How does a small protein grip a surface that is mostly grease? This site on MrpE, a putative Na(+)/H(+) antiporter subunit E from Actinomycetes, is lined with helices rich in leucine, valine and alanine, interrupted by loops, short strands and a few charges. A binder has to cover the nonpolar patches without burying polar groups that have no partner.

The target sequence is: MRRLRQLWYAVIYLVWLAWQVPVQSMKLARDVLTPGLEVAPSIIEFPLRARSTFETAAIESSITITPGTLTLGIAEATPDHPRSLFVHFLYAHTHEGAIAELEAMETRLLRATRGCSEEGIEES

The starting design, a 75-residue minibinder that meets it with two helices, is: QPEIIYVTIINNYLSFIQIIAMFKLFVKKIESEEEEEEEEEEIEKLFSFLLSLNRIQKFVQFIHIKLVLNYKFNQ

Modelled complex:
């Protein structure tokens, strides 16, 4: 049962990720082809809920796979704060919006790796 | 402007290759919970492949961002 949920969430995650590539590429193309300045480059520190080497590498890779976002580095966990990613956003118009995008991506990933719903991630 | 289009195509191509690799890795990780030793070796090979492609794509993404920003700020 858990393996079937993991596979199902993994398929959903990767289909979603595959969809994000053309969507974000078209956003970039539209911005490049139109006059004006919609770029809002920013570096965001994103605290991770991902724990294993696989989960961390998968989220880092997924961010880099997505056009307009790029992982710059990892701050390892200390007793005072969790492991964090430094992410460059090309279109980070608000800090809250950028964090929300990363949280949504991470939640989708963790559903796949842990085989549970969003509530299960937060309670486990 | 032609450089931006070229780099965008390369970037998208690398992204889809990595998504395929990630799918294979997910399947093998889920199966490895059944403790098959040969699958662990294949998992490590796929993981290394994904990390290598990710490093290449970070470089391509960096060039892409630089080109886009240079173009937009000189527009």
């Amino acid at each position: 049962m858990r393996r079937l949920r993991q596979l199902w969430y993994a398929v959903i995650y990767l289909v979603w990720l595959a969809w994000q590539v053309p969507v974000q590429s078209m956003k970039l193309a539209r911005d490049v082809l139109t006059p004006g300045l919609e770029v809002a480059p920013s570096i965001i520190e994103f605290p991770l809920r991902a724990r294993s080497t696989f989960e961390t590498a998968a989220i880092e890779s997924s961010i880099t796979i997505t056009p307009g976002t790029l992982t710059l580095g990892i701050a390892e966990a200390t007793p005072d704060h969790p492991r964090s990613l430094f992410v460059h956003f090309l279109y980070a118009h608000t800090h809250e919006g950028a964090i929300a995008e990363l949280e949504a991506m991470e939640t989708r990933l963790l559903r796949a790796t842990r085989g549970c719903s969003e509530e299960g991630i937060e309670e486990s | 402007q032609p450089e931006i289009i070229y780099v965008t195509i390369i970037n998208n191509y690398l992204s889809f290759i990595q998504i395929i690799a990630m799918f294979k890795l997910f399947v093998k990780k889920i199966e490895s919970e059944e403790e098959e030793e040969e699958e662990e070796e294949e998992i490590e090979k796929l993981f290394s492949f994904l990390l290598s492609l990710n490093r290449i794509q970070k470089f391509v993404q960096f060039i892409h961002i630089k080109l886009v920003l240079n173009y937009k700020f000189n527009q």

All structures here are computer models, and all effects on binding are predicted from them, not measured. Mutations always belong to the binder, and each variant is built on and compared with the working design, the best so far.

True or false: Glu34Asp/Asn54His would cost the binder some binding? False; predicted binding is retained. Asp34 keeps the salt bridge to the target's Arg3. His54 spreads beyond target Ser61 to Glu60 and Thr64, but the binder's Lys58 loses its contacts with those same two residues, so gains and losses may cancel. The starting design stays.

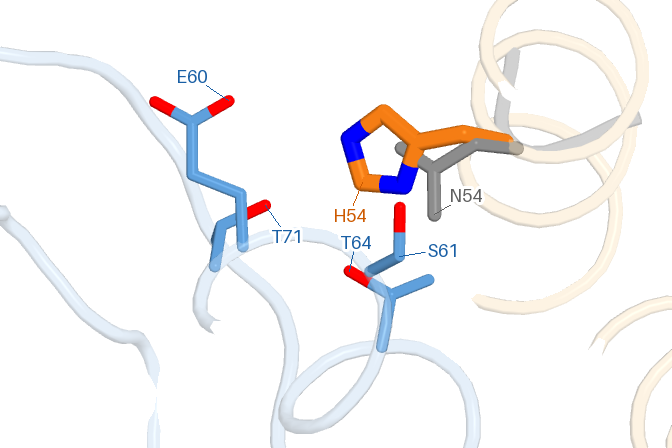
Asn54His near target Glu60, Ser61 and Thr64, with the old side chain gray, the new one orange and target residues blue. Here and below, any dashes link polar atoms that lie close in one sampled model; some don't hold up in repeat predictions, and the text doesn't count them.

Is Phe16Asn/Ile65Tyr/Gln75His likely to strengthen binding? No, it probably weakens it. Phe16 covers the target's Ala18 and Val21, a nonpolar patch that the small, polar Asn leaves behind. Tyr65 trades target Leu70 for Pro41 and Leu90, and His75 gives up a hydrogen bond to the backbone of target Thr34. Any of the three could be responsible.

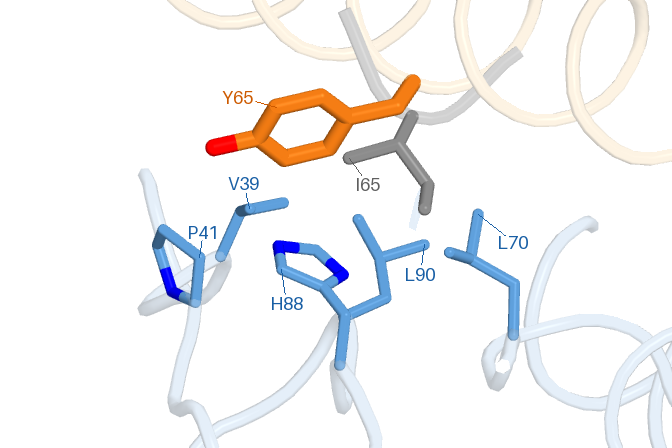
Ile65Tyr among target Val39, Pro41, Leu70, His88 and Leu90.

Is binding better after Ile19Trp/Gln57Ala, or not? Not better; the prediction is essentially unchanged. Trp19 still lies against the target's Leu14, Leu17 and Ala18 and adds a hydrogen bond to the Leu14 backbone, but loses target Ile65. Ala57 hardly reaches target Thr64, and the binder's Asn12 slips off its partners. The larger ring seems to be accommodated, with no net gain.

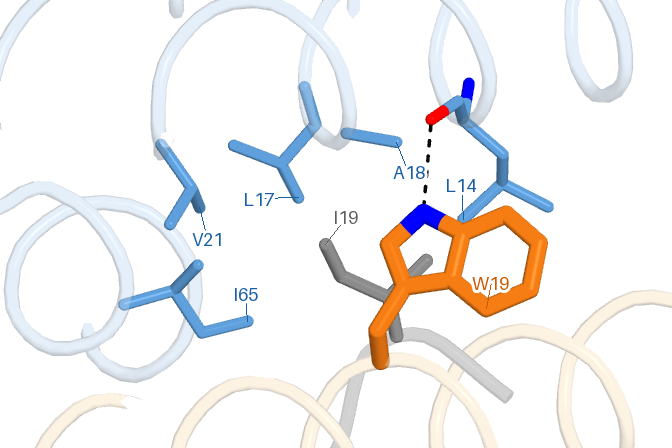
Ile19Trp beside target Leu14, Leu17, Ala18, Val21 and Ile65.

Does Gln18Glu/Ile65Met loosen the binder's hold on the target? No, the modelled hold becomes firmer. In the second helix, the binder's Ile65 touches target Leu70 and His88; the longer, flexible Met keeps both and adds Gly68, Thr69 and Leu90. Glu18 rests on the target's own Ile65, as Gln did. Methionine's reach is the likelier explanation, though it is not tested alone. This becomes the working design.

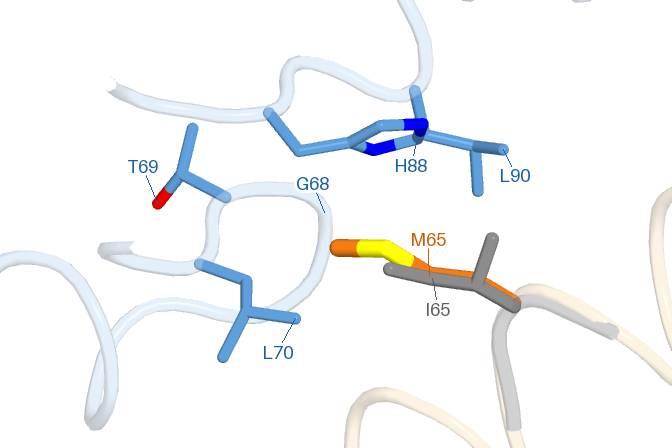
Ile65Met against target Gly68, Thr69, Leu70, His88 and Leu90.

True or false: Phe47Leu/Ser48Lys/Asn54His would give up some binding? False; the computed binding stays about level. Leu47 keeps the target's Thr53 but loses Ala57, and position 48 has no lasting contact either way. His54 swaps a hydrogen bond to the backbone of target Ser61 for one to Thr71. Again the binder's Lys58 loses its salt bridge to target Glu60, suggesting that histidine competes for that space.

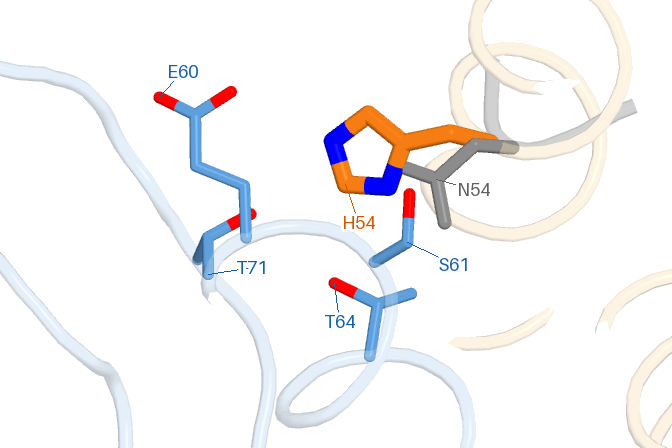
Asn54His with target Glu60, Ser61, Thr64 and Thr71.

Is Gln1Arg/Phe26Tyr/Asn54His likely to improve binding? No, the prediction is far worse, and the binder finds no reliable placement, so there are no new contacts to read. His54 has been tolerated twice, and Gln1 only grazes the target. Suspicion falls on position 26, where Phe sits among target Ala10, Leu14, Phe54, Leu109, Ala112 and Thr113, a largely nonpolar pocket that may take a hydroxyl badly.

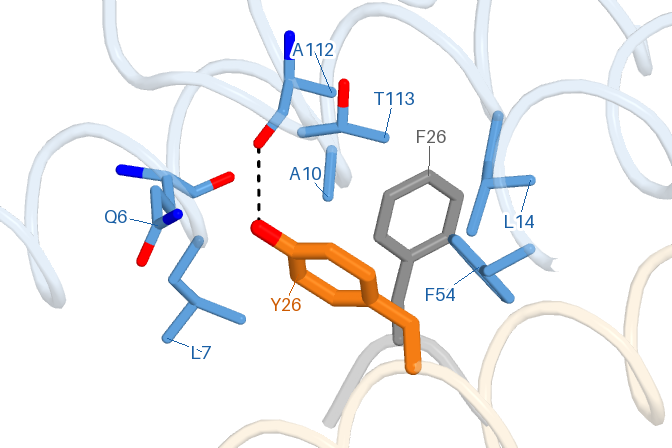
Phe26Tyr at the pocket around target Ala10, Leu14, Phe54, Ala112 and Thr113.

Does binding come out better after Gln61Glu/Tyr71Asn, or not? Not; it is predicted to be worse. Gln61 hydrogen-bonds to the target backbone at Thr64, Thr66 and Thr69. Its amide can both donate and accept, whereas a charged Glu only accepts, and the bonds shift to Gly68 and Thr69. Asn71 also retreats from target Val32, which the tyrosine ring covers. Both losses may matter.

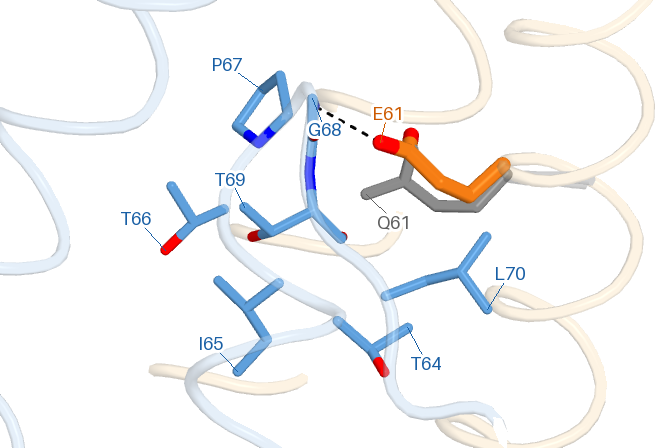
Gln61Glu beside the target stretch from Thr64 to Leu70.

Does Asn54Gln/Lys58Arg reduce the binder's grip? Yes, the predicted grip is reduced. Arg58 keeps the positive charge but not the salt bridge to target Glu60, bonding to the Thr71 backbone instead. Gln54 hydrogen-bonds to target Glu60 and Ser61, and both positions let go of Thr64. The longer pair may fit this polar patch less well; the salt bridge alone is a doubtful explanation, since His54 variants lose it without a net cost.

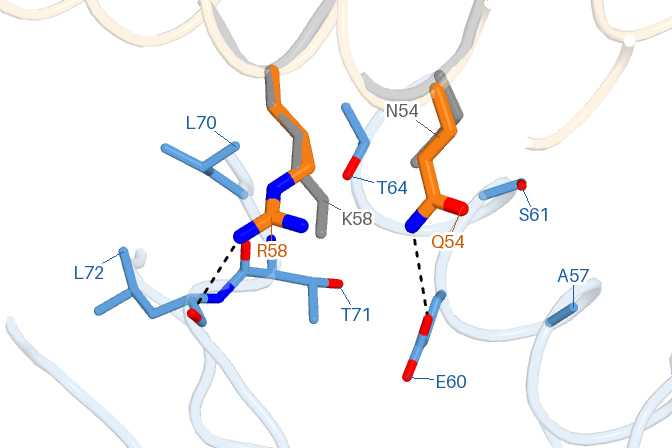
Asn54Gln/Lys58Arg near target Glu60, Ser61, Thr64, Leu70 and Thr71.

True or false: Asn11His/Phe23Thr would sacrifice some binding? False; binding is expected to hold steady. His11 settles against the target's Pro67, which Asn only brushes, and hydrogen-bonds to the Thr64 backbone. Thr23 still touches target Leu14, although the binder's Ile19 loses that contact. A gain at one position could be masking a loss at the other, and the working design stays.

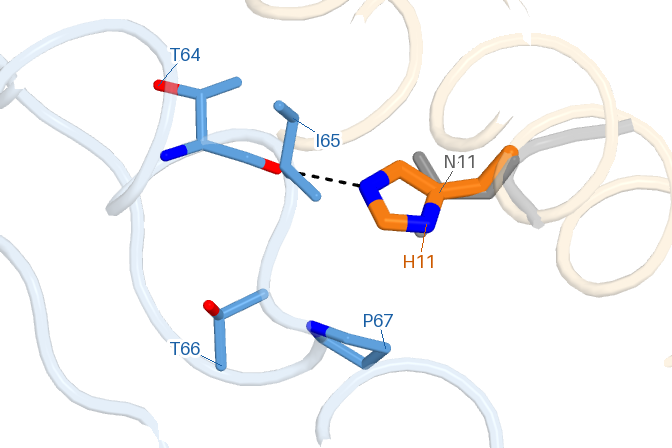
Asn11His alongside target Thr64, Ile65, Thr66 and Pro67.

Should we expect Phe26Tyr/Leu51Ala/Phe62Thr to strengthen binding? No, it probably weakens it. Tyr26 hydrogen-bonds to the backbone of target Gln6 and Ala112, but loses Leu14 and Leu109, as though satisfying the hydroxyl pulls the ring from its nonpolar seat. Leu51 and Phe62 have little target contact to lose, though shrinking them could unsettle the binder itself. Both tyrosine variants have now fared poorly.

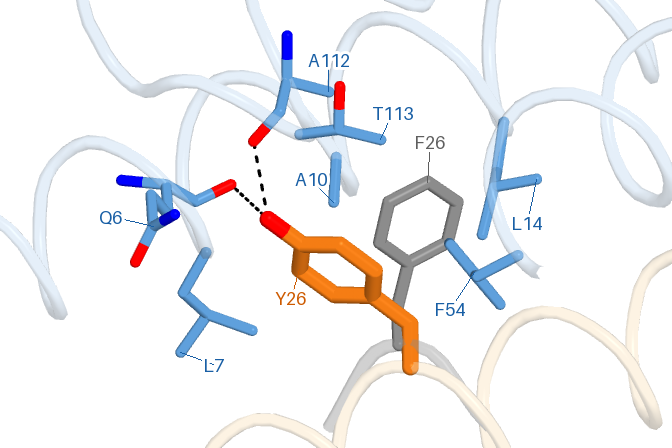
Phe26Tyr among target Gln6, Ala10, Leu14, Phe54, Ala112 and Thr113.

Is binding better with Ile30Gln/Met65Leu, or not? Not; the modelled binding is far worse. Leu65 keeps only the target's Leu90, losing Gly68, Thr69, Leu70 and His88. It is nonpolar like Met, but its branched shape apparently cannot follow the same path. Polar Gln30 also draws back from target Arg3, Gln6 and Leu7, so two distant parts of the interface suffer together.

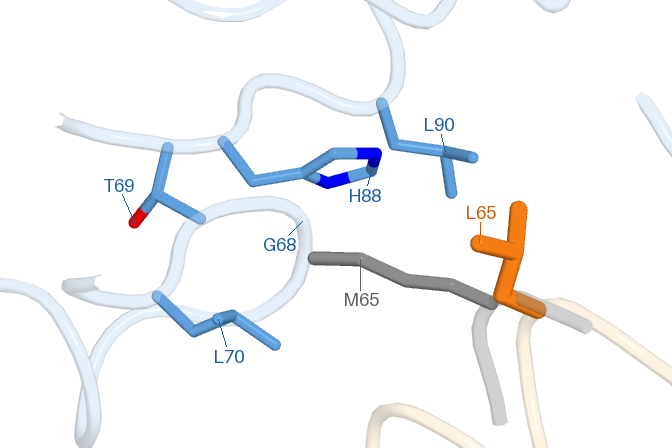
Met65Leu with target Gly68, Thr69, Leu70, His88 and Leu90.

Does His64Leu/Leu69Glu weaken the hold on the target? No, the computed hold tightens. Leu64 meets target Leu28 as His did, plausibly a better chemical match. Glu69 keeps target Pro41 and Leu90 but loses Val39 and forms no salt bridge, so its contacts show no clear benefit. Elsewhere the binder's Gln61 gains a hydrogen bond to the backbone of target Gly68. Both mutations join the working design.

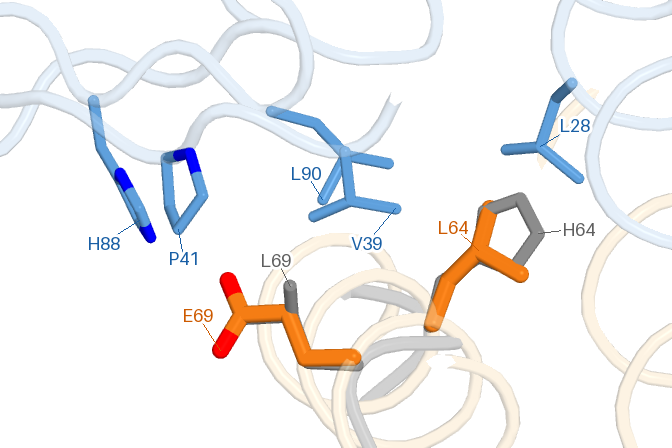
His64Leu/Leu69Glu near target Leu28, Val39, Pro41 and Leu90.

True or false: Gln1His/Phe47Tyr/Lys72Leu would cost some binding? True, and the predicted loss is large. Lys72 forms a salt bridge with the target's Asp31 and hydrogen-bonds to the backbone of Asp31, Thr34 and Gly36. Leucine still touches this region but can make none of those bonds. Tyr47 loses target Thr53 and position 1 stays out of contact, leaving the missing amine as the likeliest cause.

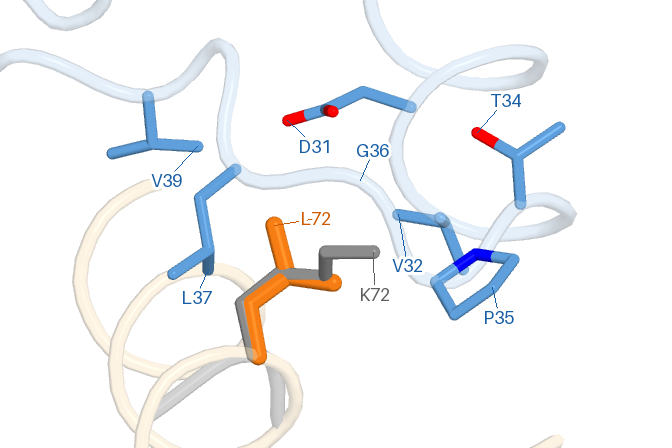
Lys72Leu beside target Asp31 and the loop from Thr34 to Val39.

Is Glu18Lys/Met22Phe likely to tighten binding? No, it probably loosens it. Phe22 extends beyond the target's Leu14 to Ala58, Ser61 and Ile65, and Lys18 bonds to the Ser61 backbone. Yet the binder's Asn54 loses its own bond there, and both Asn54 and Lys58 leave target Thr64. The added bulk or reversed charge may disturb these neighbors.

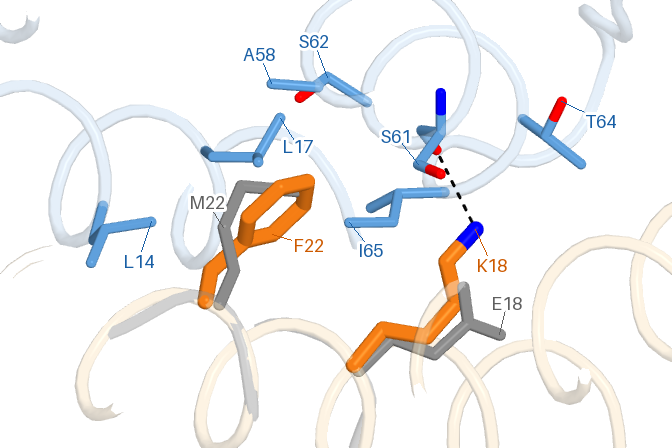
Glu18Lys/Met22Phe among target Leu14, Ala58, Ser61, Thr64 and Ile65.

Is binding better after Thr8Ile/Ser32Ala/Phe47Leu, or not? Better, according to the prediction. In the first helix, Thr8 only skims the target, while Ile nestles against its Leu28 and Ala29. Position 32 makes no stable contact, and Leu47 touches less than Phe did. Replacing a hydroxyl with hydrocarbon beside a greasy patch is the most plausible source of the gain. All three mutations carry forward.

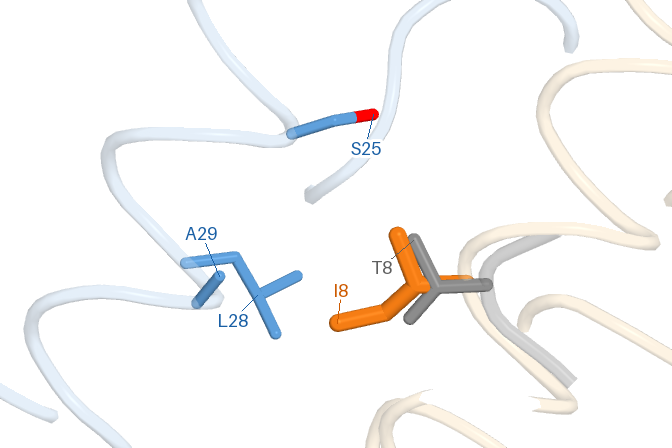
Thr8Ile next to target Ser25, Leu28 and Ala29.

Does Phe26Met/Glu31Leu reduce how well the binder holds on? No, the predicted hold is about the same. Met26 keeps the target's Ala10, Leu14 and Phe54 while losing Leu109, Ala112 and Thr113, and Leu31 just brushes target Arg3 and Leu7. The pocket seems able to accept a nonpolar side chain without a ring, unless Leu31 is compensating. The working design keeps Phe26.

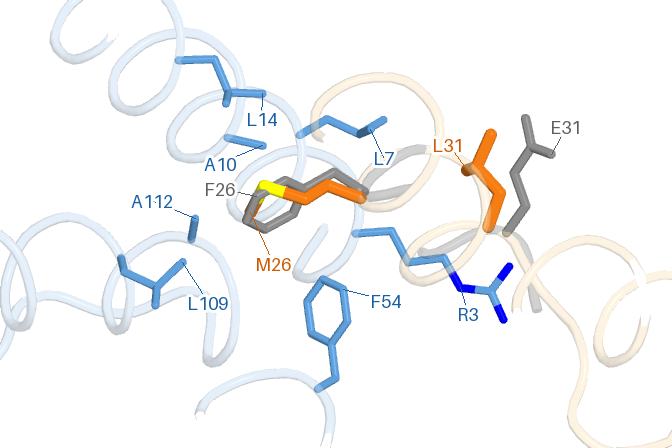
Phe26Met/Glu31Leu near target Arg3, Leu7, Ala10, Leu14 and Phe54.

True or false: Glu33Asp/Met65Arg would lose some binding? True, in the model. Arg65 touches the target's Leu70 and hydrogen-bonds to His88, but abandons Gly68, Thr69 and Leu90, and the binder's Gln61 loses its bond to target Gly68. Asp33 gives up only a faint contact with target Arg3. Length alone seems insufficient at position 65, where a bulky charged tip may fit poorly.

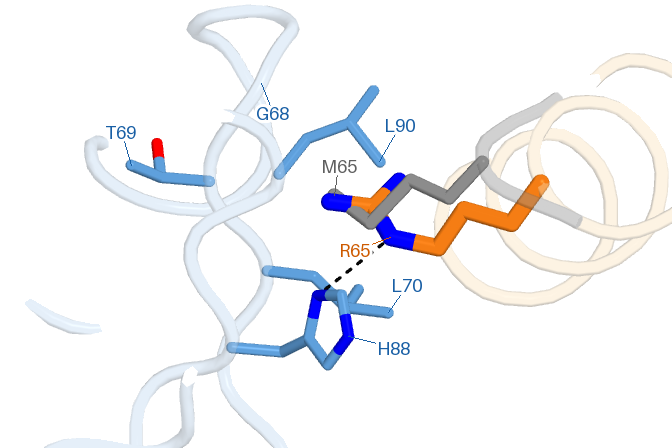
Met65Arg against target Gly68, Thr69, Leu70, His88 and Leu90.

The best design overall carries Thr8Ile/Gln18Glu/Ser32Ala/Phe47Leu/His64Leu/Ile65Met/Leu69Glu. It is predicted to bind far better than the start, with a confidently modelled interface.

Its sequence is: QPEIIYVIIINNYLSFIEIIAMFKLFVKKIEAEEEEEEEEEEIEKLLSFLLSLNRIQKFVQFILMKLVENYKFNQ

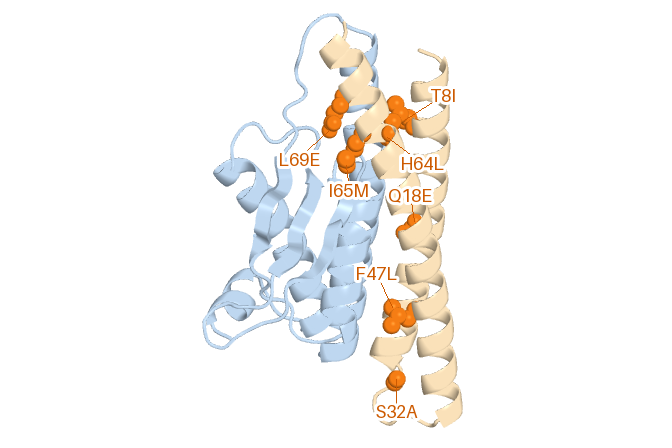
The final complex, with the target pale blue, the binder pale orange and side chains that differ from the start shown as orange spheres.

So what does this target want? Since mutations came in groups, each preference is an inference. Along the binder's first helix, the predictions favor nonpolar side chains: Ile8 on target Leu28 and Ala29, Phe16 and Ile19 around target Ala18, Phe or Met at 26 in the pocket by target Phe54, and Ile30 against target Leu7. On the second helix they favor Leu64 on target Leu28 and a slender, flexible Met65 reaching target Leu70, His88 and Leu90.

Between the greasy patches, they favor well-placed hydrogen-bond donors: the binder's Gln61 at the target backbone from Thr64 to Thr69, Lys72 at target Asp31 and the following loop, and Asn54 with Lys58 near target Glu60. They argue against a hydroxyl at binder position 26, Leu or Arg at 65, losing the donors at 61 or 72, and added bulk that displaces bonds already in place.